A phenylalanine on one of the target's strands offers a binder a flat, greasy ring to lean on, with valines, tyrosines and a few charged side chains nearby. The target is an expressed conserved protein from the tapeworm family Taeniidae, and the binder is an 86-residue minibinder. Every structure here is computed, and every verdict on binding comes from a predicted interface, not a measurement.

Target sequence: MWCVFGLTLLLVALSDSHKVPKPPKPLCEGQLESQKIQELVKTALNSTSPCSTLEKILNGTEQHVHGVKYHFQVQTTQSASCGEVFHGNPVSNLTIFLPSNGTTRPVYYLE

Starting binder: SIRELFNNGPYEVLTEEGMQKIRQDPNIVALIELASVIFLMVDIDPEKAREYYQFLEEVVELMKDEEEKEIIREMLEEIRELLAQQ

Here is the predicted structure of the unmutated complex.
């Protein structure tokens, strides 16, 4: 993963305190294009805005806090089969929290 | 309201009904779900996050399983630190 070097150096510099949450780290383009992140975002959009189809993840961050908290800016298209017509490709802020307990559902928030 | 913007869980944890159900049965699944919502709210509506943090801090003490209780207490510590950065 060609973008890992920059992120790794930043993480090491910022992760130095006991019991303080580590700051969010930016996700590089390779991570945003990964199947894992694409499916995660698509699942969250299906839950929060089922008429929206993911066009592109513009940027995002990942934060490890007894689980994983993601923040994404996503560009979407509205499905023609829904009752409302929306022109353009709006950008929305999507927040996702994945609990470390695998039996508990993720929580989503779409702005 | 915040509860209108979040996806529903098994107990709708941000509603009055959900909070009443949590008080009656403070199980690990419901409390992790509440903590997860608070993790999201810290950046979105920190004053409301403090209110639900206070509720979670109250109900964790009603849990019966000490290992599960400790999991929630660790989440509370991290939430508290995030709120302090606001």
């Amino acid at each position: 993963m060609w973008c890992v070097f920059g992120l790794t150096l930043l993480l090491v510099a910022l992760s130095d305190s006991h019991k303080v949450p580590k700051p969010p780290k930016p996700l590089c383009e390779g991570q945003l294009e990964s199947q894992k992140i694409q499916e995660l975002v698509k699942t969250a959009l299906n839950s929060t805005s089922p008429c929206s189809t993911l066009e592109k993840i513009l940027n995002g961050t990942e934060q490890h806090v007894h689980g994983v908290k993601y923040h994404f800016q996503v560009q979407t298209t509205q499905s023609a089969s829904c009752g409302e017509v929306f022109h353009g490709n709006p950008v929305s802020n999507l927040t996702i929290f994945l609990p470390s307990n695998g039996t508990t559902r993720p929580v989503y928030y779409l702005e | 309201s915040i509860r209108e913007l979040f996806n529903n869980g098994p107990y709708e944890v941000l509603t009055e009904e959900g909070m009443q159900k949590i008080r009656q049965d403070p199980n690990i699944v419901a409390l992790i779900e509440l903590a997860s919502v608070i993790f999201l709210m810290v950046d979105i509506d920190p004053e409301k996050a403090r209110e639900y943090y206070q509720f979670l801090e109250e109900v964790v003490e009603l849990m019966k399983d000490e290992e599960e209780k400790e999991i929630i207490r660790e989440m509370l510590e991290e939430i508290r630190e995030l709120l302090a950065q606001q």

That phenylalanine is the target's F97. Each mutant is compared with the reference, the best design so far.

The first mutant pairs E4G with L5I in the binder's opening loop, and it comes out ahead in the prediction. E4 had no stable contact, whereas G4 makes a backbone hydrogen bond to target Y109. Residue 5 trades packing on Y109 for target T48 and a backbone hydrogen bond with L110. Glycine's flexibility may help the loop settle. Both substitutions enter the reference.

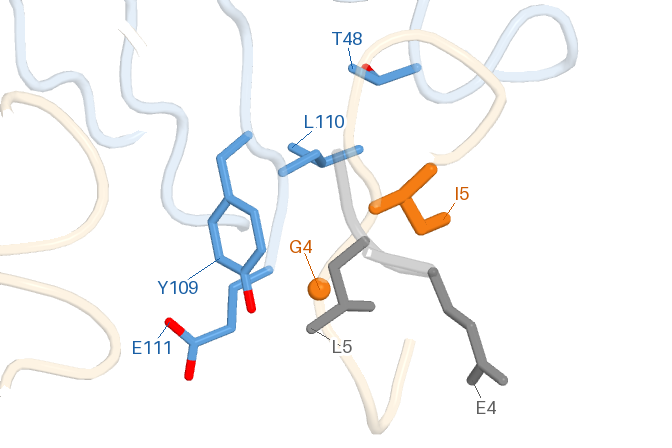
E4G and L5I beside target T48, Y109, L110 and E111, with old side chains gray, new ones orange and target residues blue. The close-ups each come from a single predicted structure, whose polar contacts are dashed; a bond that most other predictions lack is treated as absent in the text.

G4V, F39G and I44N together underperform badly in silico, leaving no reliable pose. In helix 2, F39 had rested against target V65 and F97, and I44 against Y109. Stripping away that much nonpolar surface is a plausible cause, though the loop glycine goes too.

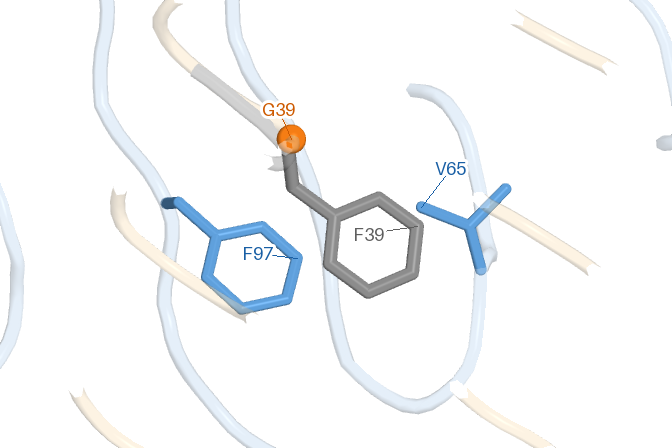
F39G overlaid on the reference pose, with target V65 and F97.

With G9R, the prediction stays about level. The loop glycine had no lasting contact, and the arginine brings a positive charge near the target's R105, apparently at little cost. The reference keeps G9.

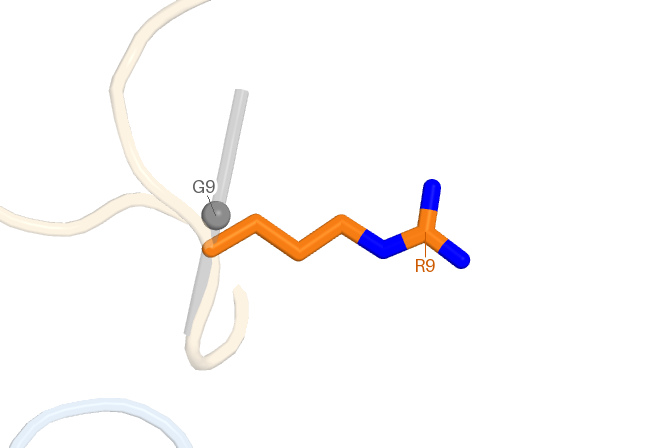
G9R, with no target residue close enough to draw.

Combining E33I in helix 2 with M75L in helix 4 comes out far behind in the prediction. E33 had formed a salt bridge with target R105, M75 had lain against H66, and the mutant cannot be placed with confidence. Isoleucine cannot pair with a charge, but either substitution could be responsible.

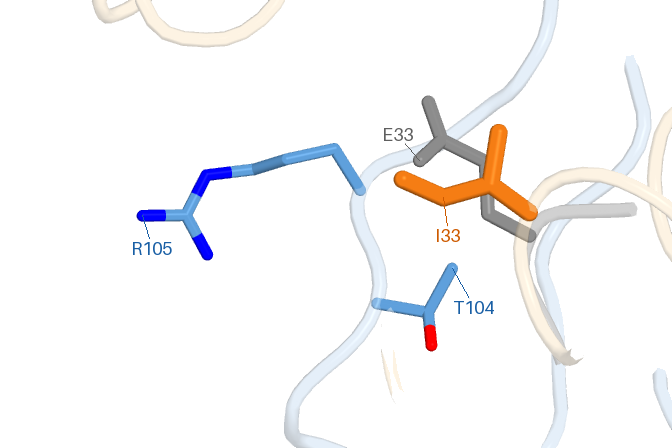
E33I near target T104 and R105.

D45L, in the loop after helix 2, outperforms the reference in silico and is kept. Neither side chain holds on to the target, so the effect looks indirect. Binder F39, I44 and E78 gain packing on target H66, T95 and P21 respectively, while I32 leaves P99 and E74 loses its hydrogen bond to H66.

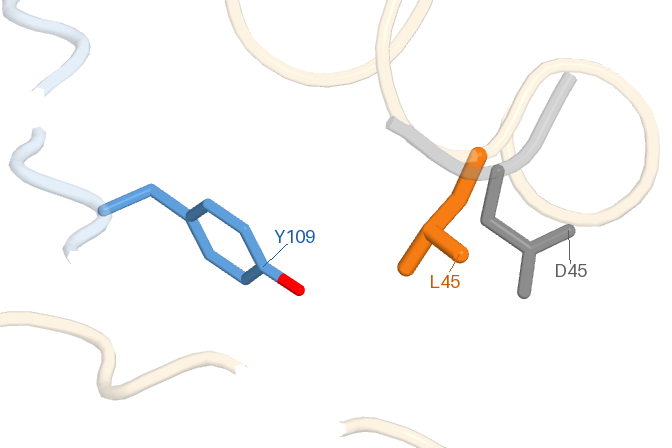
D45L with target Y109.

The mutant carrying L40N and E78A falls far behind in the prediction, with no dependable pose. L40 had spread from helix 2 across target T95, I96, F97 and V107 through Y109. E78, in helix 4, had packed on P21 and V65 and hydrogen-bonded to H66. A polar amide probably suits the greasy patch poorly, but the two losses cannot be separated.

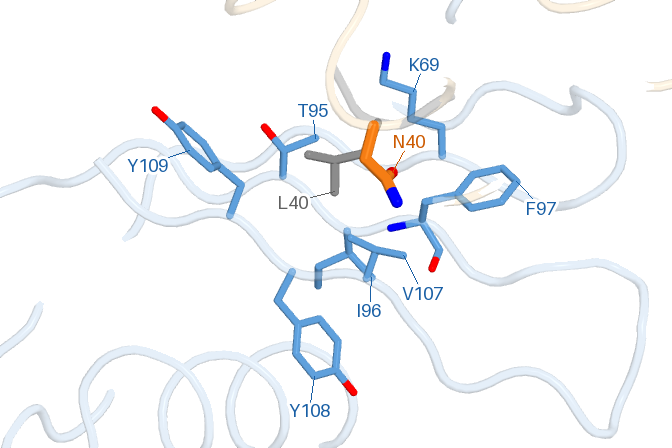
L40N overlaid on the reference pose, with target residues including T95, F97, V107 and Y109.

Next come F39I, L40E and L45M, which underperform by a wide margin in silico. The binder shifts to a different pose: residue 39 keeps target V65 but swaps H66 and F97 for K22, and E40 only grazes K22, P24 and Q63. M45 stays out of contact. The cost of burying a charge where leucine sat may drive the move.

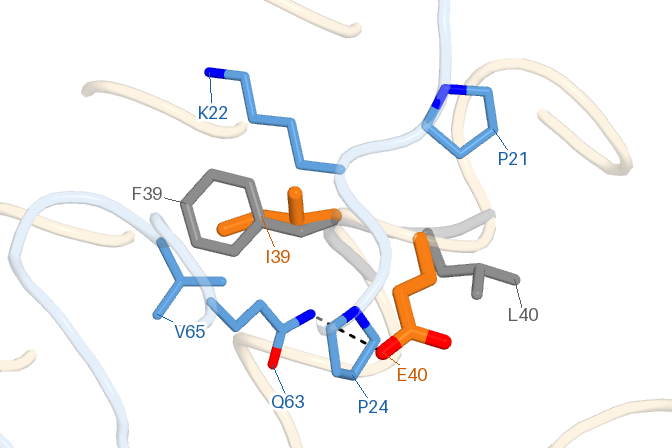
F39I and L40E near target P21, K22, P24, Q63 and V65, with the old binder overlaid on the new pose.

G4L, F6Y and I44T also come out well behind in the prediction. L4 merely brushes target Y108, residue 6 keeps V107 but loses Y109, and residue 44 keeps Y109 but loses T95. Binder V37 and L40 shed contacts too, suggesting a looser fit along the strands.

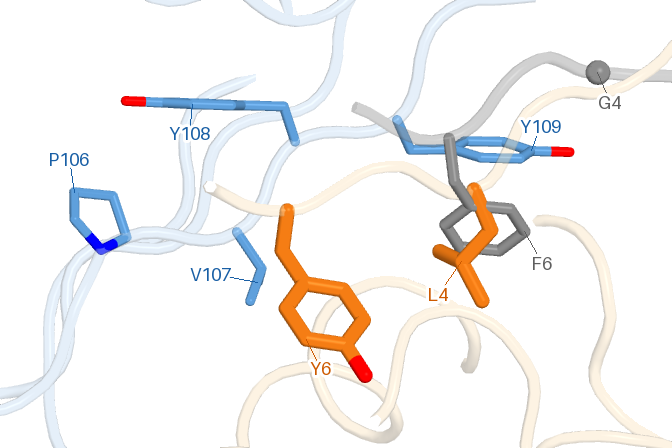
G4L and F6Y by target P106 through Y109, with the old binder overlaid on the new pose.

R3K with S36A comes out ahead in the prediction, and both are carried forward. In the opening loop, residue 3 gives up a faint touch on target L110. In helix 2, residue 36 rests on F97 before and after. Alanine favors helices and presents no hydroxyl to the ring, which could explain the gain, although it is not tested alone.

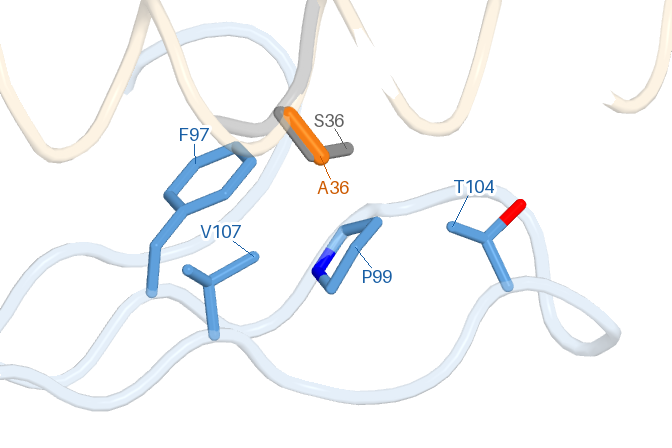
S36A among target F97, P99, T104 and V107.

Making E33Y, A36M and E81R at once underperforms heavily in silico, and no convincing pose emerges. The mutant removes the acid paired with target R105, enlarges the side chain facing F97 and reverses the charge of a helix 4 residue beside P21. The blame could lie with any of them.

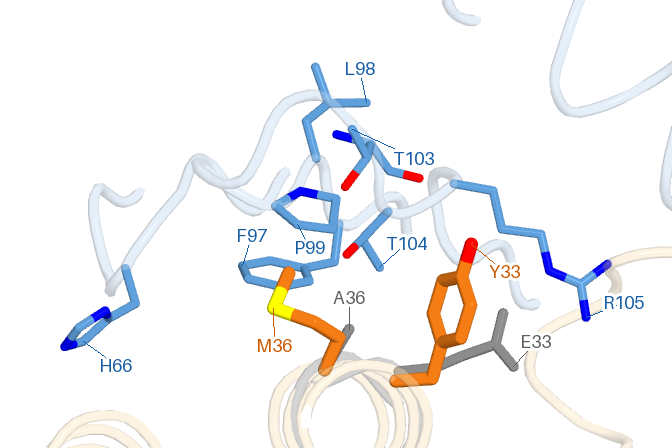
E33Y and A36M overlaid on the reference pose, with target residues including F97, P99, T104 and R105.

On its own, I44K lands far behind in the prediction. The lysine still meets target Y109 and even forms a salt bridge with E111, but the packing on T95 is gone, and binder F39 and L40 lose H66 and I96 respectively. An exposed charge pair seems a poor exchange for isoleucine's branched, nonpolar fit.

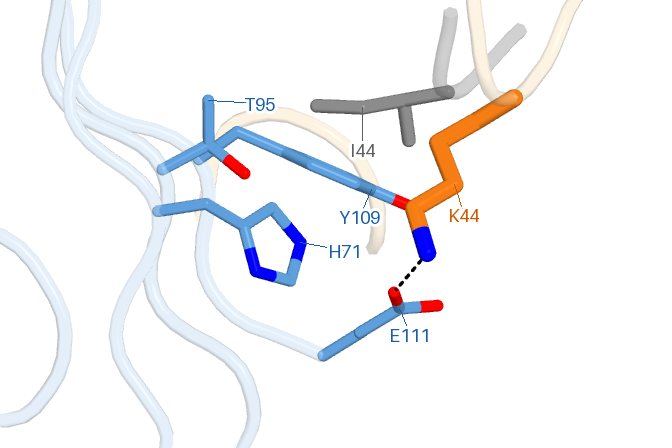
I44K with target H71, T95, Y109 and E111.

The combination of I32Q, L40A and E81Q outperforms in silico and becomes the reference. Q32, in helix 2, only skims target N101, T103 and T104, where isoleucine had packed on N101 and T104. A40 retains just V107 from leucine's broad footprint, and Q81 stays on P21. Binder E78 gains a hydrogen bond to the backbone of H66, but the mostly thinner contacts do not explain the result. Evidently position 40 can be small.

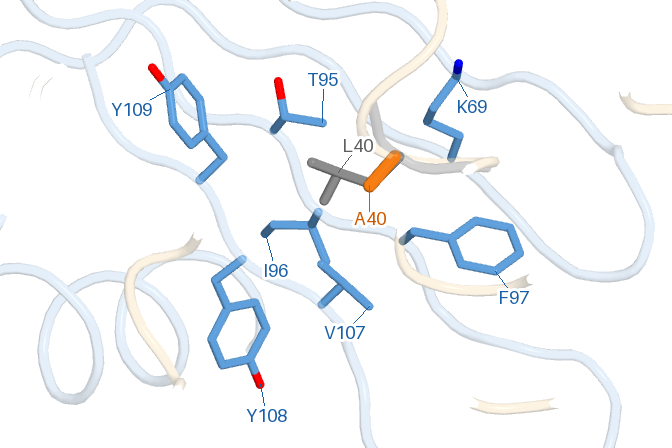
L40A facing target residues including T95, F97, V107 and Y109.

A36V plus E78D comes out behind in the prediction. Valine reaches past target F97 to P99 and T104, while the shorter aspartate still hydrogen-bonds to H66 but loses its backbone and the packing on V65. Crowding at 36, or valine's weaker taste for helices, may matter, as may the reduced reach at 78.

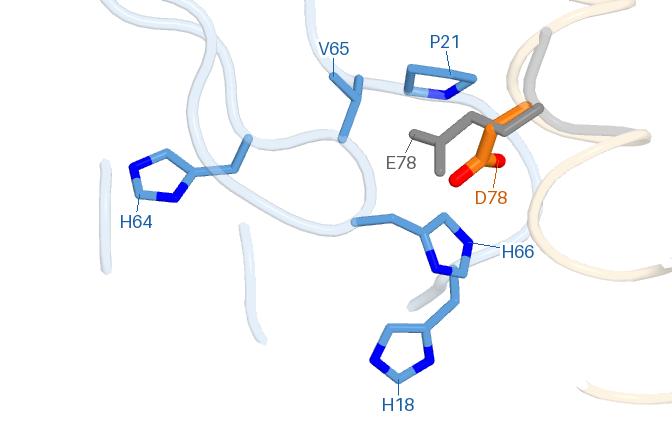
E78D near target P21, H64, V65 and H66.

Q32I, A36S and V60A underperform in silico. I32 packs on target N101 and T104 again, S36 stays on F97, and position 60, in helix 3, remains away from the target. The result fits a preference for Q32 or A36, though V60A could also affect the binder's fold.

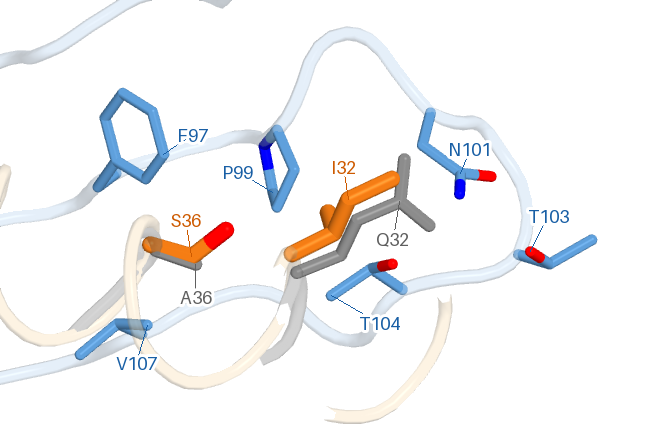
Q32I and A36S with target residues including F97, N101 and T104.

V37I makes little difference in the prediction. Both side chains reach from helix 2 to touch target V107 only lightly, so the extra carbon appears to add nothing. V37 stays.

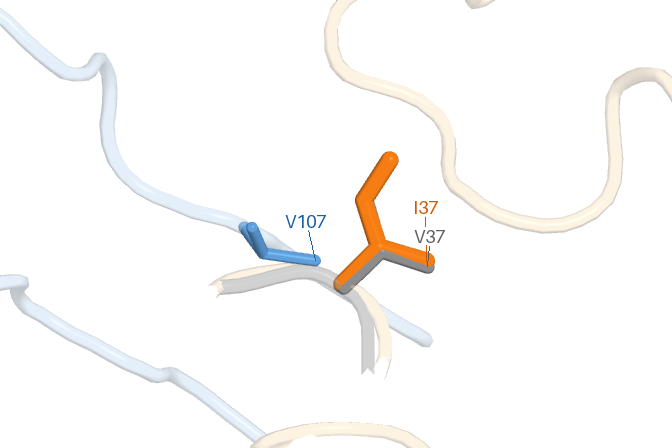
V37I beside target V107.

F6A with E78I roughly ties the reference in silico and is not adopted. Residue 6 moves from target V107 and Y109 to T48, and I78 packs on H66 without the glutamate's hydrogen bonds. Neither the ring nor those bonds look indispensable, unless the two substitutions offset each other.

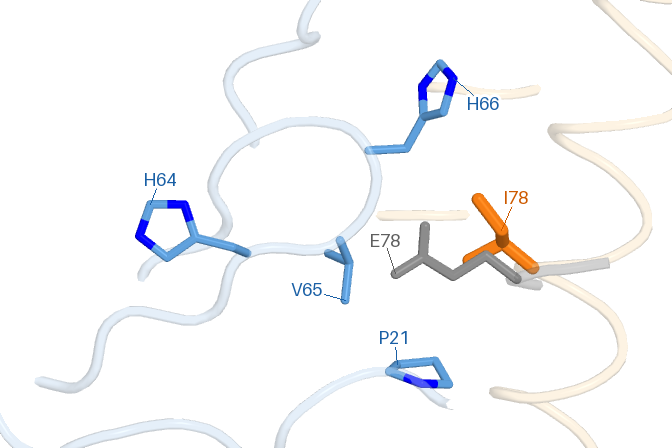
E78I with target P21, H64, V65 and H66.

A36Q alone comes out far behind in the prediction. Glutamine keeps target F97, adds P99 and T104, and hydrogen-bonds to T104, while binder E78 loses its bond to the H66 backbone. A longer side chain here may prop the helix out of position, a reading consistent with the valine and methionine mutants.

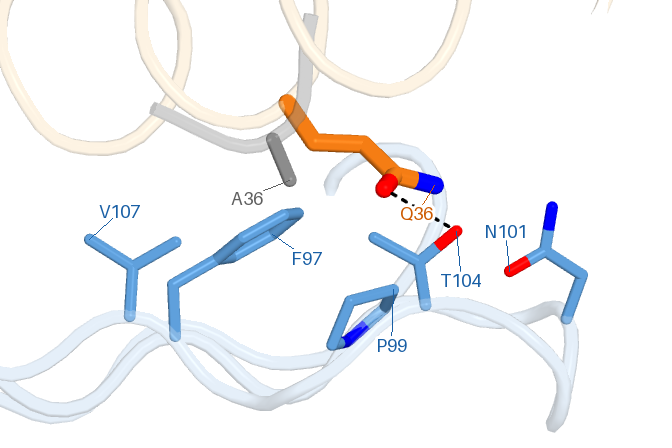
A36Q among target F97, P99, N101, T104 and V107.

For Y11P, the predicted outcome is essentially unchanged. Y11 had leaned on target R105, and proline makes no lasting contact. The loop may compensate by rearranging, since binder N7 takes over from N8 in packing on target Y108. The reference keeps Y11.

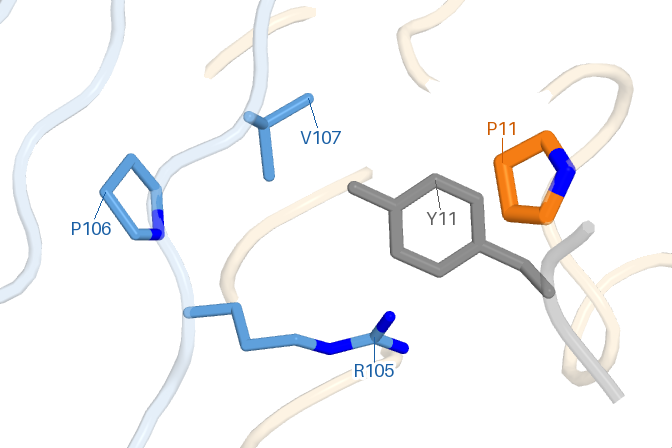
Y11P near target R105, P106 and V107.

The best design overall is therefore the reference set by the I32Q, L40A and E81Q mutant. It carries R3K, E4G, L5I, I32Q, S36A, L40A, D45L and E81Q, has a confidently modelled interface, and comes out far ahead of the start in the prediction.

Final binder: SIKGIFNNGPYEVLTEEGMQKIRQDPNIVALQELAAVIFAMVDILPEKAREYYQFLEEVVELMKDEEEKEIIREMLEEIRQLLAQQ

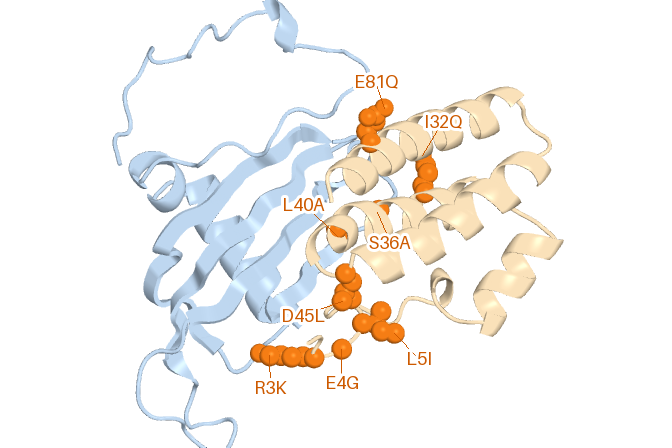
The final complex, with the target pale blue, the binder pale orange and side chains that differ from the start as orange spheres.

Against this target, the predictions favor a helix that lays mostly nonpolar side chains across the strands. Binder position 36 does best as a small alanine against target F97, and position 44 as a branched hydrophobe on T95 and Y109. Position 40 accepts alanine or leucine by V107. F39 spans V65, H66 and F97 and looks worth keeping, though it is never changed alone.

Around that core, the favored design pairs binder E33 with target R105 and D43 with K69, although neither salt bridge is tested in isolation. Its opening loop follows target R105 through Y109, and helix 4 covers P21, V65 and H66, with some freedom at binder positions 6, 9, 11 and 78. Just off the interface, leucine is preferred to aspartate at 45.

The predictions argue against bulk at 36 and lysine at 44 and, less directly, against polar side chains at 40 or loss of the ring at 39. A new hydrogen bond or salt bridge is not enough if it disturbs the modelled fit.